A methionine closes a short hydrophobic strand, next to an aspartate-bearing loop, in the target of this work: a response regulator receiver domain-containing protein from Actinomycetes. The binder was a nanobody of 126 residues, numbered sequentially rather than by an antibody scheme.

Target sequence: MTLRILLADDQELVRTGLRTLCEREGDSTVIAEAADGHQAVALARAHRPEVVLMDLRLPGMDGITATRRILAEARDAIAPADS

Starting nanobody: QVQLQESGGGLVQAGGSLRLSCAASERLSSNSGMGWFRQGPGKEREFAAAIFLRVSIIYYADSVKGRFTISRDNDKNTVYLQMNSLKPDDTAVYYCAAALDYEGDEFDEEEAYDYWGQGTQVTVSS

Computed backbone of the complex, before any changes:
Amino acid sequence: MTLRILLADDQELVRTGLRTLCEREGDSTVIAEAADGHQAVALARAHRPEVVLMDLRLPGMDGITATRRILAEARDAIAPADS
Amino acid sequence: QVQLQESGGGLVQAGGSLRLSCAASERLSSNSGMGWFRQGPGKEREFAAAIFLRVSIIYYADSVKGRFTISRDNDKNTVYLQMNSLKPDDTAVYYCAAALDYEGDEFDEEEAYDYWGQGTQVTVSS
């Protein structure tokens, strides 16, 4: 199964490089890109990626805050199957 | 008490690749994260990459972004660090670390991590 990846980084060249590497693996595809933390949270909610590549320093909402929101929504939406 | 064991270090030429593994002695909770730090000769230990186990949210330090890939295998309680396009500046002891009950702390900082491995040496020759 192909892993669906969200890239969250404010630098376009970085995202382009990461996309190329992700898609070379054959088992992964980049389905969305975010340039700020608010976009990262919204796109994670909308696309439900298996993997989020999160930059620590995002404009607007930093990567730490975006992570907290994404994790909180995943906790609410997904019962802990391994607990 | 979680124990972490790194493996996969060694000597490699610049431009080469290595894959590090970190096995945890027991399954970590879904609220846990695992990360890699490294310490080069005469330098302070610095963050390299991290992954959260419930949702695969992945972070990289700028110095390794685009070259290193962190991944996990929940069945084996293992995380991996695939290191490509290695440079002499990547020479370091690489440490695996685990954070239990992660609450959104500063995961690029050592203080966020509760358990640490003993480290594995990676040497990149020019």

All structures and all gains or losses in binding were computed, and none was checked by experiment. Each variant was built from, and compared with, the parent sequence, meaning the best design up to that point. Mutations were always in the nanobody. The starting design could not be placed on the target with confidence, so its contacts were unknown.

The first variant changed isoleucine 58 to tyrosine in CDR2. It ranked worse and was dropped. The aromatic replacement produced no dependable pose either, leaving no contacts to explain the decline.

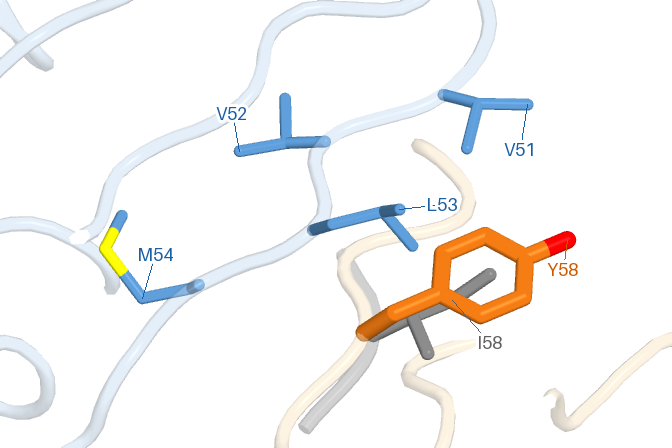
Isoleucine 58 to tyrosine near target Val51 to Met54, with the old side chain gray, the new one orange and target residues blue. The close-ups each come from a single predicted structure, whose polar contacts are dashed; only those that persist from model to model count as bonds in the text.

Serine 30 to aspartate in CDR1 was combined with serine 56 to tryptophan in CDR2, neither serine having known partners. The ranking stayed about level, and the parent sequence was kept. An added charge and a large ring still left the placement uncertain.

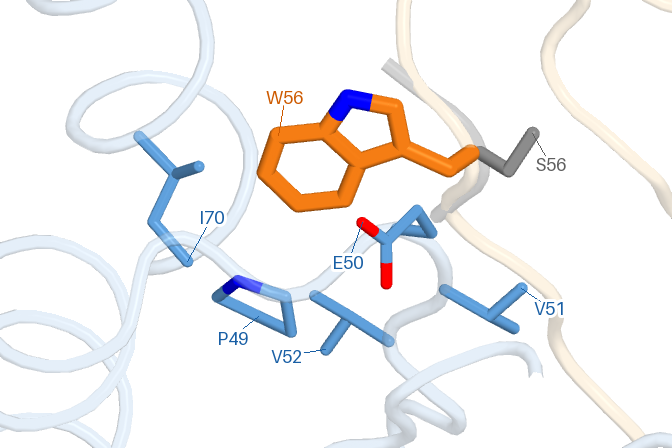
Serine 56 to tryptophan beside target Glu50, Val51 and Val52.

Serine 56 to methionine and isoleucine 57 to tryptophan enlarged adjacent CDR2 residues whose contacts were undefined. The pair was inferior by the score and was discarded. With no reliable complex, the cost could not be traced to either mutation.

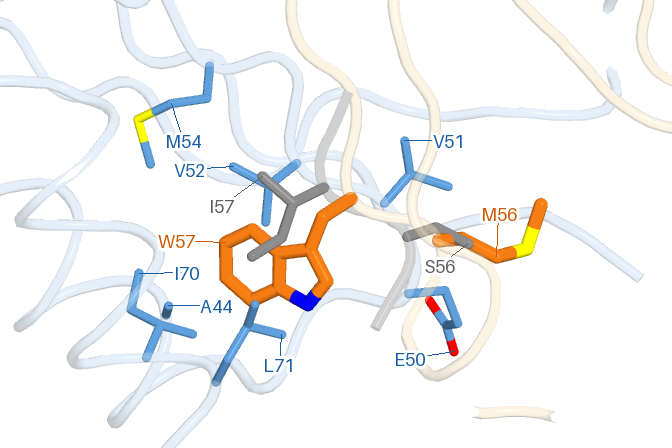
Serine 56 to methionine and isoleucine 57 to tryptophan, with target Val51, Val52, Ile70 and Leu71.

Serine 30 to alanine and arginine 54 to alanine removed a hydroxyl from CDR1 and a positive charge from CDR2, again with no established contacts. Computed binding hardly moved, and neither was adopted. The nanobody's position remained unresolved.

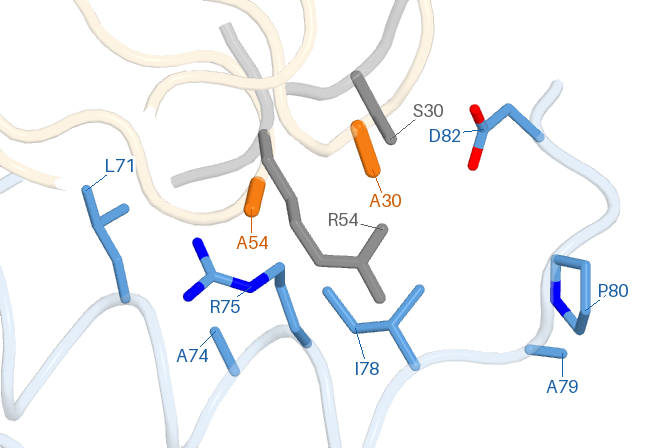
Serine 30 to alanine and arginine 54 to alanine, with target Leu71, Ala74, Arg75 and Ile78.

Next came asparagine 31 to serine in CDR1 and isoleucine 57 to serine in CDR2, both without known neighbors on the target. This variant ranked worse, so the starting design remained the parent sequence. Its pose was too doubtful to suggest a cause.

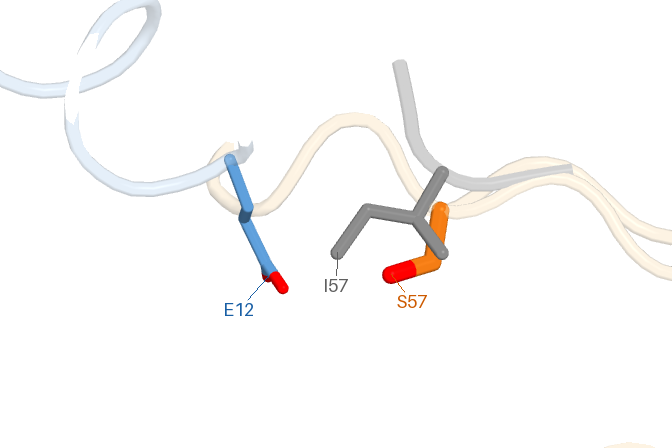
Isoleucine 57 to serine near target Glu12, with the old binder superimposed on the new pose.

Tyrosine 59 to leucine replaced a CDR2 ring, also of unknown contacts, with a smaller aliphatic side chain. The modelled interface improved, and this became the parent sequence. A credible pose now emerged, with Leu59 resting against the target's Met54 and Leu56. Leucine probably suited this nonpolar patch at the end of the strand better than a longer, hydroxyl-tipped ring.

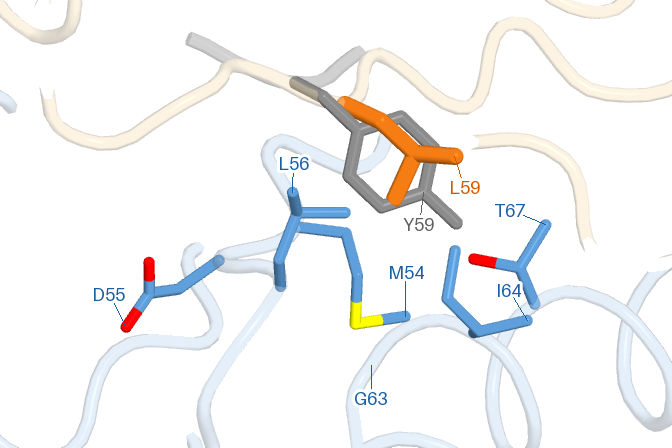
Tyrosine 59 to leucine among target Met54, Leu56, Ile64 and Thr67.

Asparagine 31 to arginine altered a CDR1 residue that lay against the target's Arg75. Computed binding went down, and the mutation was rejected. The pose became uncertain again. Repulsion between the new arginine and target Arg75 was a plausible cause, though no trustworthy structure showed it.

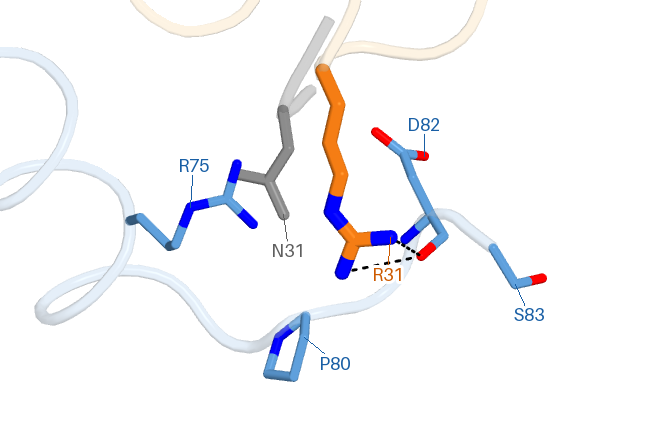
Asparagine 31 to arginine, with target Arg75, Pro80 and Asp82.

In CDR3, tyrosine 102 to phenylalanine took the hydroxyl off a ring that touched the target's Leu71. The change was computed to be unfavorable and was not kept. The variant had no dependable placement. The old contact with leucine did not explain this, although the position may have preferred a side chain with a polar end.

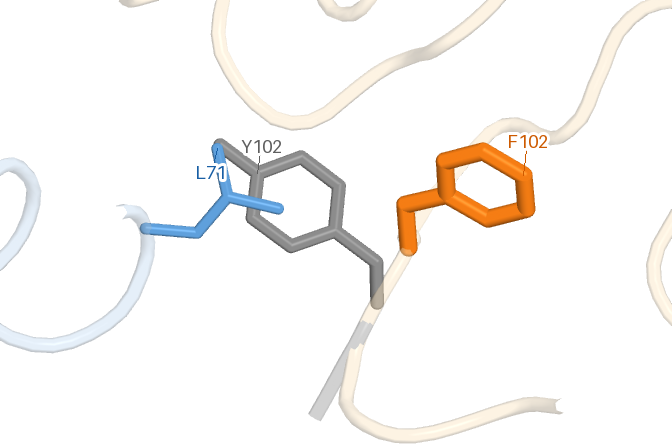
Tyrosine 102 to phenylalanine beside target Leu71.

Phenylalanine 52 to tyrosine added a hydroxyl to a CDR2 ring that sat on the target's Thr67 and Leu71. It ranked worse, and Phe52 stayed. Confidence in the pose was lost here too. The hydroxyl may have been crowded against the helix, or shielded from water without finding a hydrogen-bond partner.

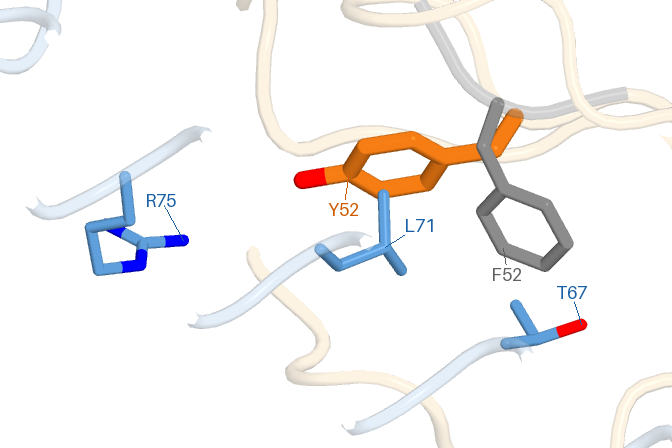
Phenylalanine 52 to tyrosine, with target Thr67, Leu71 and Arg75.

Isoleucine 58 to leucine was paired with leucine 100 to isoleucine. Ile58 had touched the target's Leu53 and formed backbone hydrogen bonds with its Val52 and Met54, while Leu100 in CDR3 had no lasting target contact. The variant was far superior by the score, and both mutations were carried forward. Leu58 kept those interactions and also reached target Val51, whereas Ile100 stayed clear of the target. Moving the side-chain branch away from the backbone may have let residue 58 fit the strand better, but an indirect contribution from Ile100 could not be excluded.

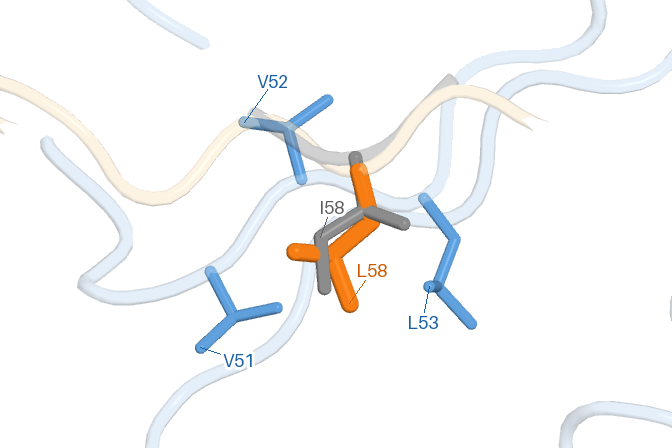
Isoleucine 58 to leucine against target Val51, Val52 and Leu53.

Arginine 54 to phenylalanine changed a CDR2 residue that lay along the target's Ala74, Arg75 and Ile78. The modelled interface deteriorated sharply, and the arginine was retained. Phe54 still met target Ala74 and Arg75 but not Ile78. The nanobody's Glu106 lost a salt bridge to target Arg68, and its Phe107 left target Leu71. Its Asp108 moved from target Ile64 to Leu56, while its Val55 gained target Leu71. Since alanine here had been tolerated in a pair before any pose was established, the problem may have been a rigid ring shifting the loops, more than the missing charge.

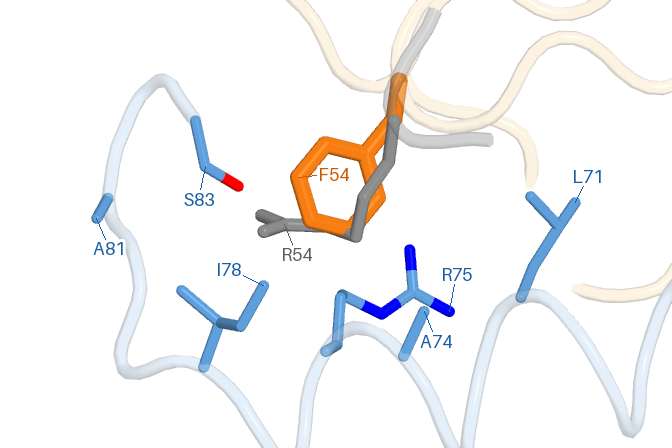
Arginine 54 to phenylalanine, with target Leu71, Ala74, Arg75 and Ile78.

Serine 56 to alanine came with tyrosine 102 to aspartate. Ser56 had touched the target's Val51 and made backbone hydrogen bonds with its Glu50 and Val52, and Tyr102 had leaned on target Leu71. Computed binding went up, making this the new parent sequence. Ala56 kept the target Val51 contact and the Val52 bond, though not the bond to Glu50. Asp102 stayed against target Leu71 and added a salt bridge to target Arg75. Elsewhere, the nanobody's Val55 gained target Leu71 as its Phe107 lost it, and its Arg54 left target Ile78. The new charge pair and a methyl group suited to valine were both reasonable explanations, and their effects were not separated.

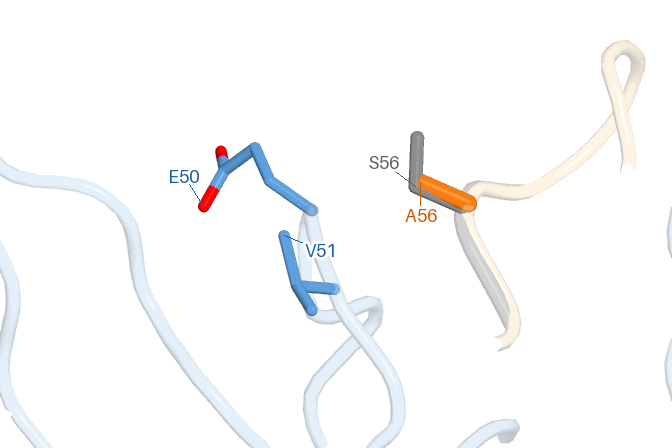
Serine 56 to alanine beside target Glu50 and Val51.

Glycine 33 to valine was tried with leucine 58 to isoleucine. Gly33 in CDR1 had no persistent target contact, while Leu58 touched target Val51 and paired with the strand's backbone. The combination ranked worse and was set aside. Ile58 kept the backbone bonds but met target Leu53 instead of Val51, and Val33 made no steady contact. In CDR3, Asp102, Glu103 and Asp108 lost their packing on target Leu71, Arg75 and Ile64, respectively. Either a poorer fit at the strand or added bulk within the nanobody could have displaced that loop.

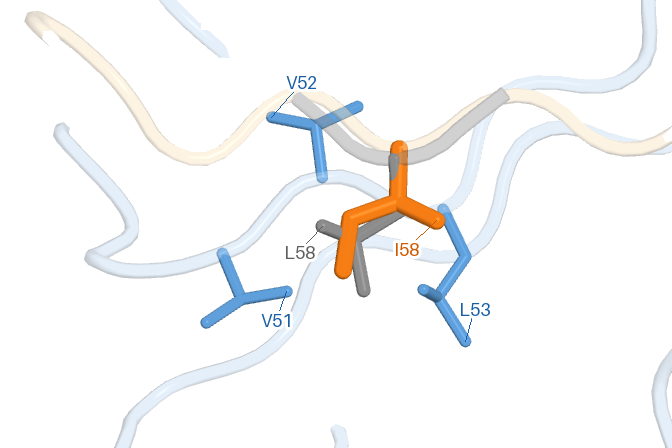
Leucine 58 to isoleucine, with target Val51, Val52 and Leu53.

Isoleucine 57 to valine shortened a side chain nestled among the target's Val52, Thr67, Ile70 and Leu71. Alongside it, aspartate 105 to glutamate lengthened a CDR3 residue that only grazed target Arg68. The score was essentially unchanged, so the parent sequence stood. Val57 held target Val52 and Thr67 but no longer reached Ile70 or Leu71. Glu105 brushed target Ile64 and Arg68, and the nanobody's Lys65 picked up target Leu18. A slightly smaller hydrophobic residue seemed tolerable at 57, unless gains elsewhere masked its cost.

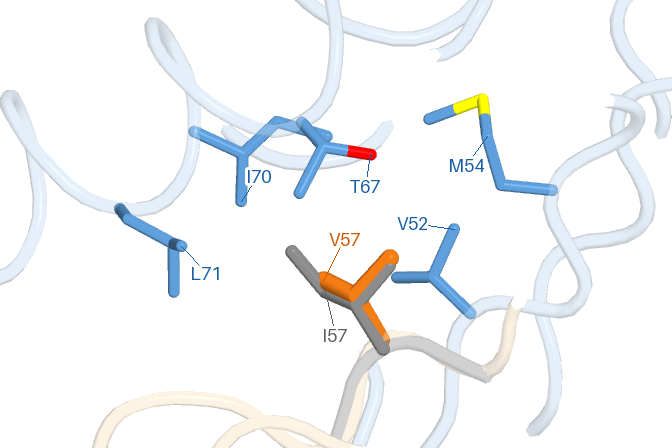
Isoleucine 57 to valine among target Val52, Thr67, Ile70 and Leu71.

Alanine 56 to serine and leucine 58 to isoleucine restored the starting residues at positions that both touched target Val51 and hydrogen-bonded to the strand's backbone. This was computed to be unfavorable, and Ala56 and Leu58 remained. Ser56 made the same contacts as alanine, Ile58 again traded target Val51 for Leu53, and the nanobody's Asp108 gained target Leu56. The repeated pattern suggested that reaching Val51 from position 58 mattered, although that mutation was never tested alone.

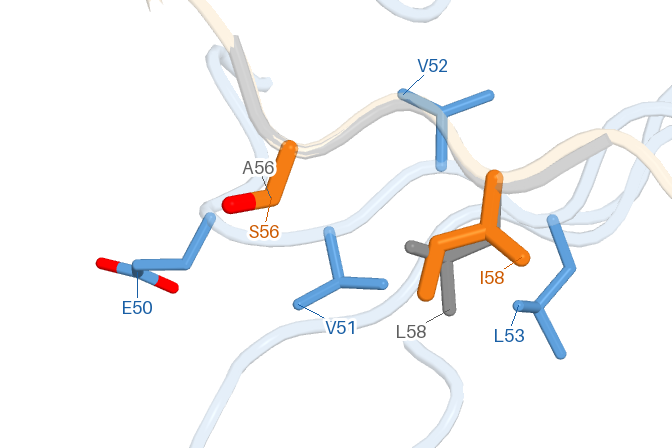
Alanine 56 to serine and leucine 58 to isoleucine along target Glu50 to Leu53.

Glycine 104 to valine and phenylalanine 107 to proline both fell in CDR3. Each old residue had lightly touched the target's Arg68, and Phe107 had also skimmed its Ile64. The variant was inferior by the score and went no further. Pro107 settled on target Ile64, and Val104 remained marginal to Arg68. However, the nanobody's Val55 and Asp102 came off target Leu71, and its Glu103 lost packing on target Arg75. Both replacements restrict the backbone, which may have distorted the loop's fit to the helix.

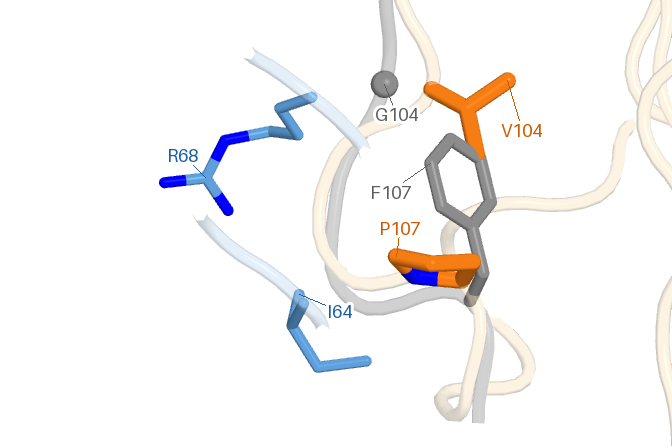
Glycine 104 to valine and phenylalanine 107 to proline, with target Ile64 and Arg68.

Isoleucine 57 to glycine and leucine 58 to alanine cut back side chains that had covered the target's Val52, Thr67, Ile70 and Leu71 in the first case and its Val51 in the second. Computed binding went down steeply, and the pair was rejected. No convincing pose survived. The likely reason was lost hydrophobic packing, perhaps compounded by glycine loosening the segment that paired with the target's strand.

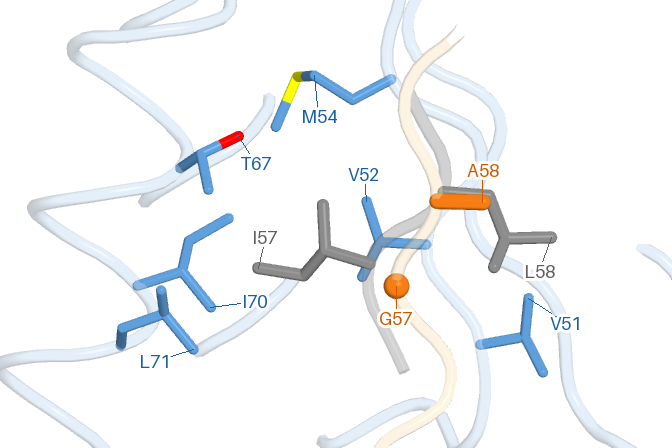
Isoleucine 57 to glycine and leucine 58 to alanine, overlaid on the earlier design's pose with target Val51, Val52, Ile70 and Leu71.

Asparagine 31 to tyrosine accompanied alanine 56 to tyrosine. Asn31 had made only glancing contact with target Arg75, while Ala56 touched target Val51 and bonded to the backbone of Val52. The variant ranked far worse, and neither mutation was kept. Tyr31 found no stable partner, while Tyr56 retained alanine's interactions and added target Glu50. The nanobody's Val55 replaced its Arg54 against target Ala74, its Tyr60 gained a backbone bond to target Met54, and its Phe107 regained target Leu71. These contacts did not account for so large a decline.

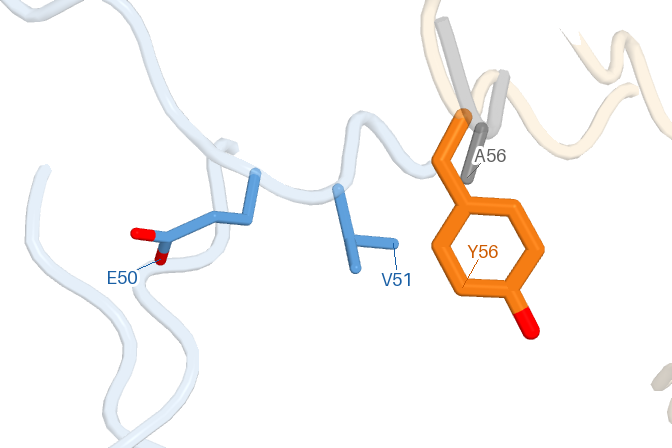
Alanine 56 to tyrosine beside target Glu50 and Val51.

Asparagine 31 to isoleucine was combined with leucine 59 to tryptophan. Asn31 had skimmed target Arg75, and Leu59 had rested on target Met54 and Leu56. The modelled interface deteriorated greatly, leaving the parent sequence in place. Ile31 had no steady contact. Trp59 kept leucine's partners, reached target Ile64 and Thr67, and hydrogen-bonded to the latter. The nanobody's Lys65, Asp105 and Asp108 gained target Leu18, Arg68 and Leu56, respectively, but its Phe47 lost target Leu56 and its Arg54 lost target Ala74 and Arg75. The large ring may have pushed the nanobody out of position, consistent with leucine outranking tyrosine here, though losing Asn31 could also have been responsible.

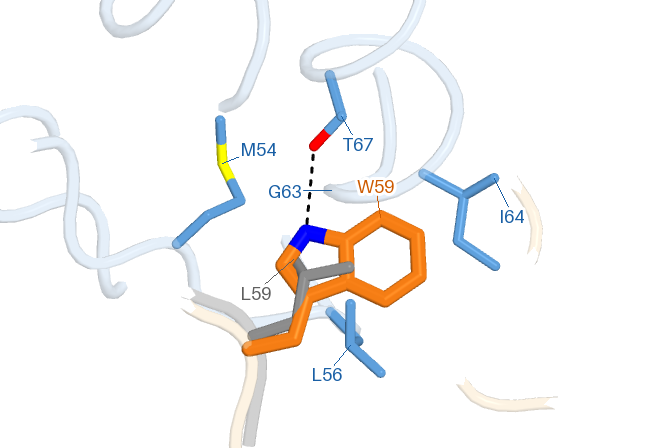
Leucine 59 to tryptophan among target Met54, Leu56, Ile64 and Thr67.

The best design overall carried serine 56 to alanine, isoleucine 58 to leucine, tyrosine 59 to leucine, leucine 100 to isoleucine and tyrosine 102 to aspartate. It ranked far better than the start, and its predicted interface was moderately confident.

Final nanobody: QVQLQESGGGLVQAGGSLRLSCAASERLSSNSGMGWFRQGPGKEREFAAAIFLRVAILLYADSVKGRFTISRDNDKNTVYLQMNSLKPDDTAVYYCAAAIDDEGDEFDEEEAYDYWGQGTQVTVSS

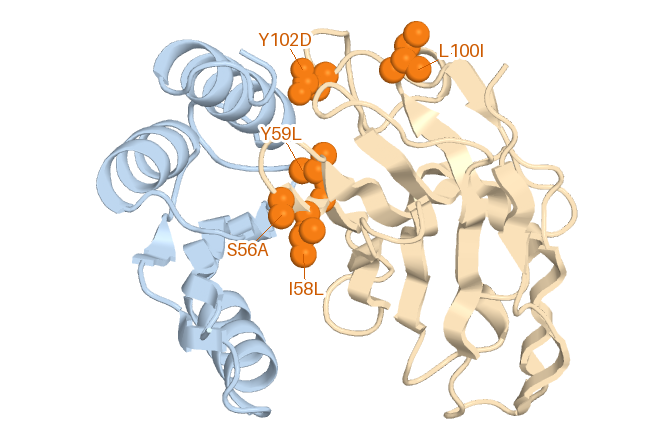
The whole final complex, with the target pale blue, the binder pale orange and side chains that differ from the start as orange spheres.

The predictions favored a binder whose CDR2 paired backbone to backbone with the target's strand, through Ala56 and Leu58 bonding to target Val52 and Met54. The side chains preferred there were small or medium-sized and nonpolar: alanine at 56 and leucine at 58 against target Val51, isoleucine or possibly valine at 57 between strand and helix, and leucine at 59 on target Met54 and Leu56. Of the retained mutations, only Leu59 was tested alone. The nanobody's Phe52 and Val55 covered the helix around target Leu71, and its framework residues Phe47 and Tyr60 lay on target Leu56 and Leu53.

Around this core, the models favored complementary charges. The nanobody's Asp102 and Glu103 paired with target Arg75, its Asp62 with target Arg57, and its Lys65 with target Asp9 and Asp55. Its Arg54 was preferred to phenylalanine despite lying close to the like charge of target Arg75. The predictions argued against arginine at 31, tyrosine at 52 and phenylalanine at 102. Less directly, from paired mutations, they also disfavored other replacements of Asn31, stripping the side chains at 57 and 58, tyrosine at 56, tryptophan at 59 and stiffening CDR3, even where a bulkier residue touched more of the target.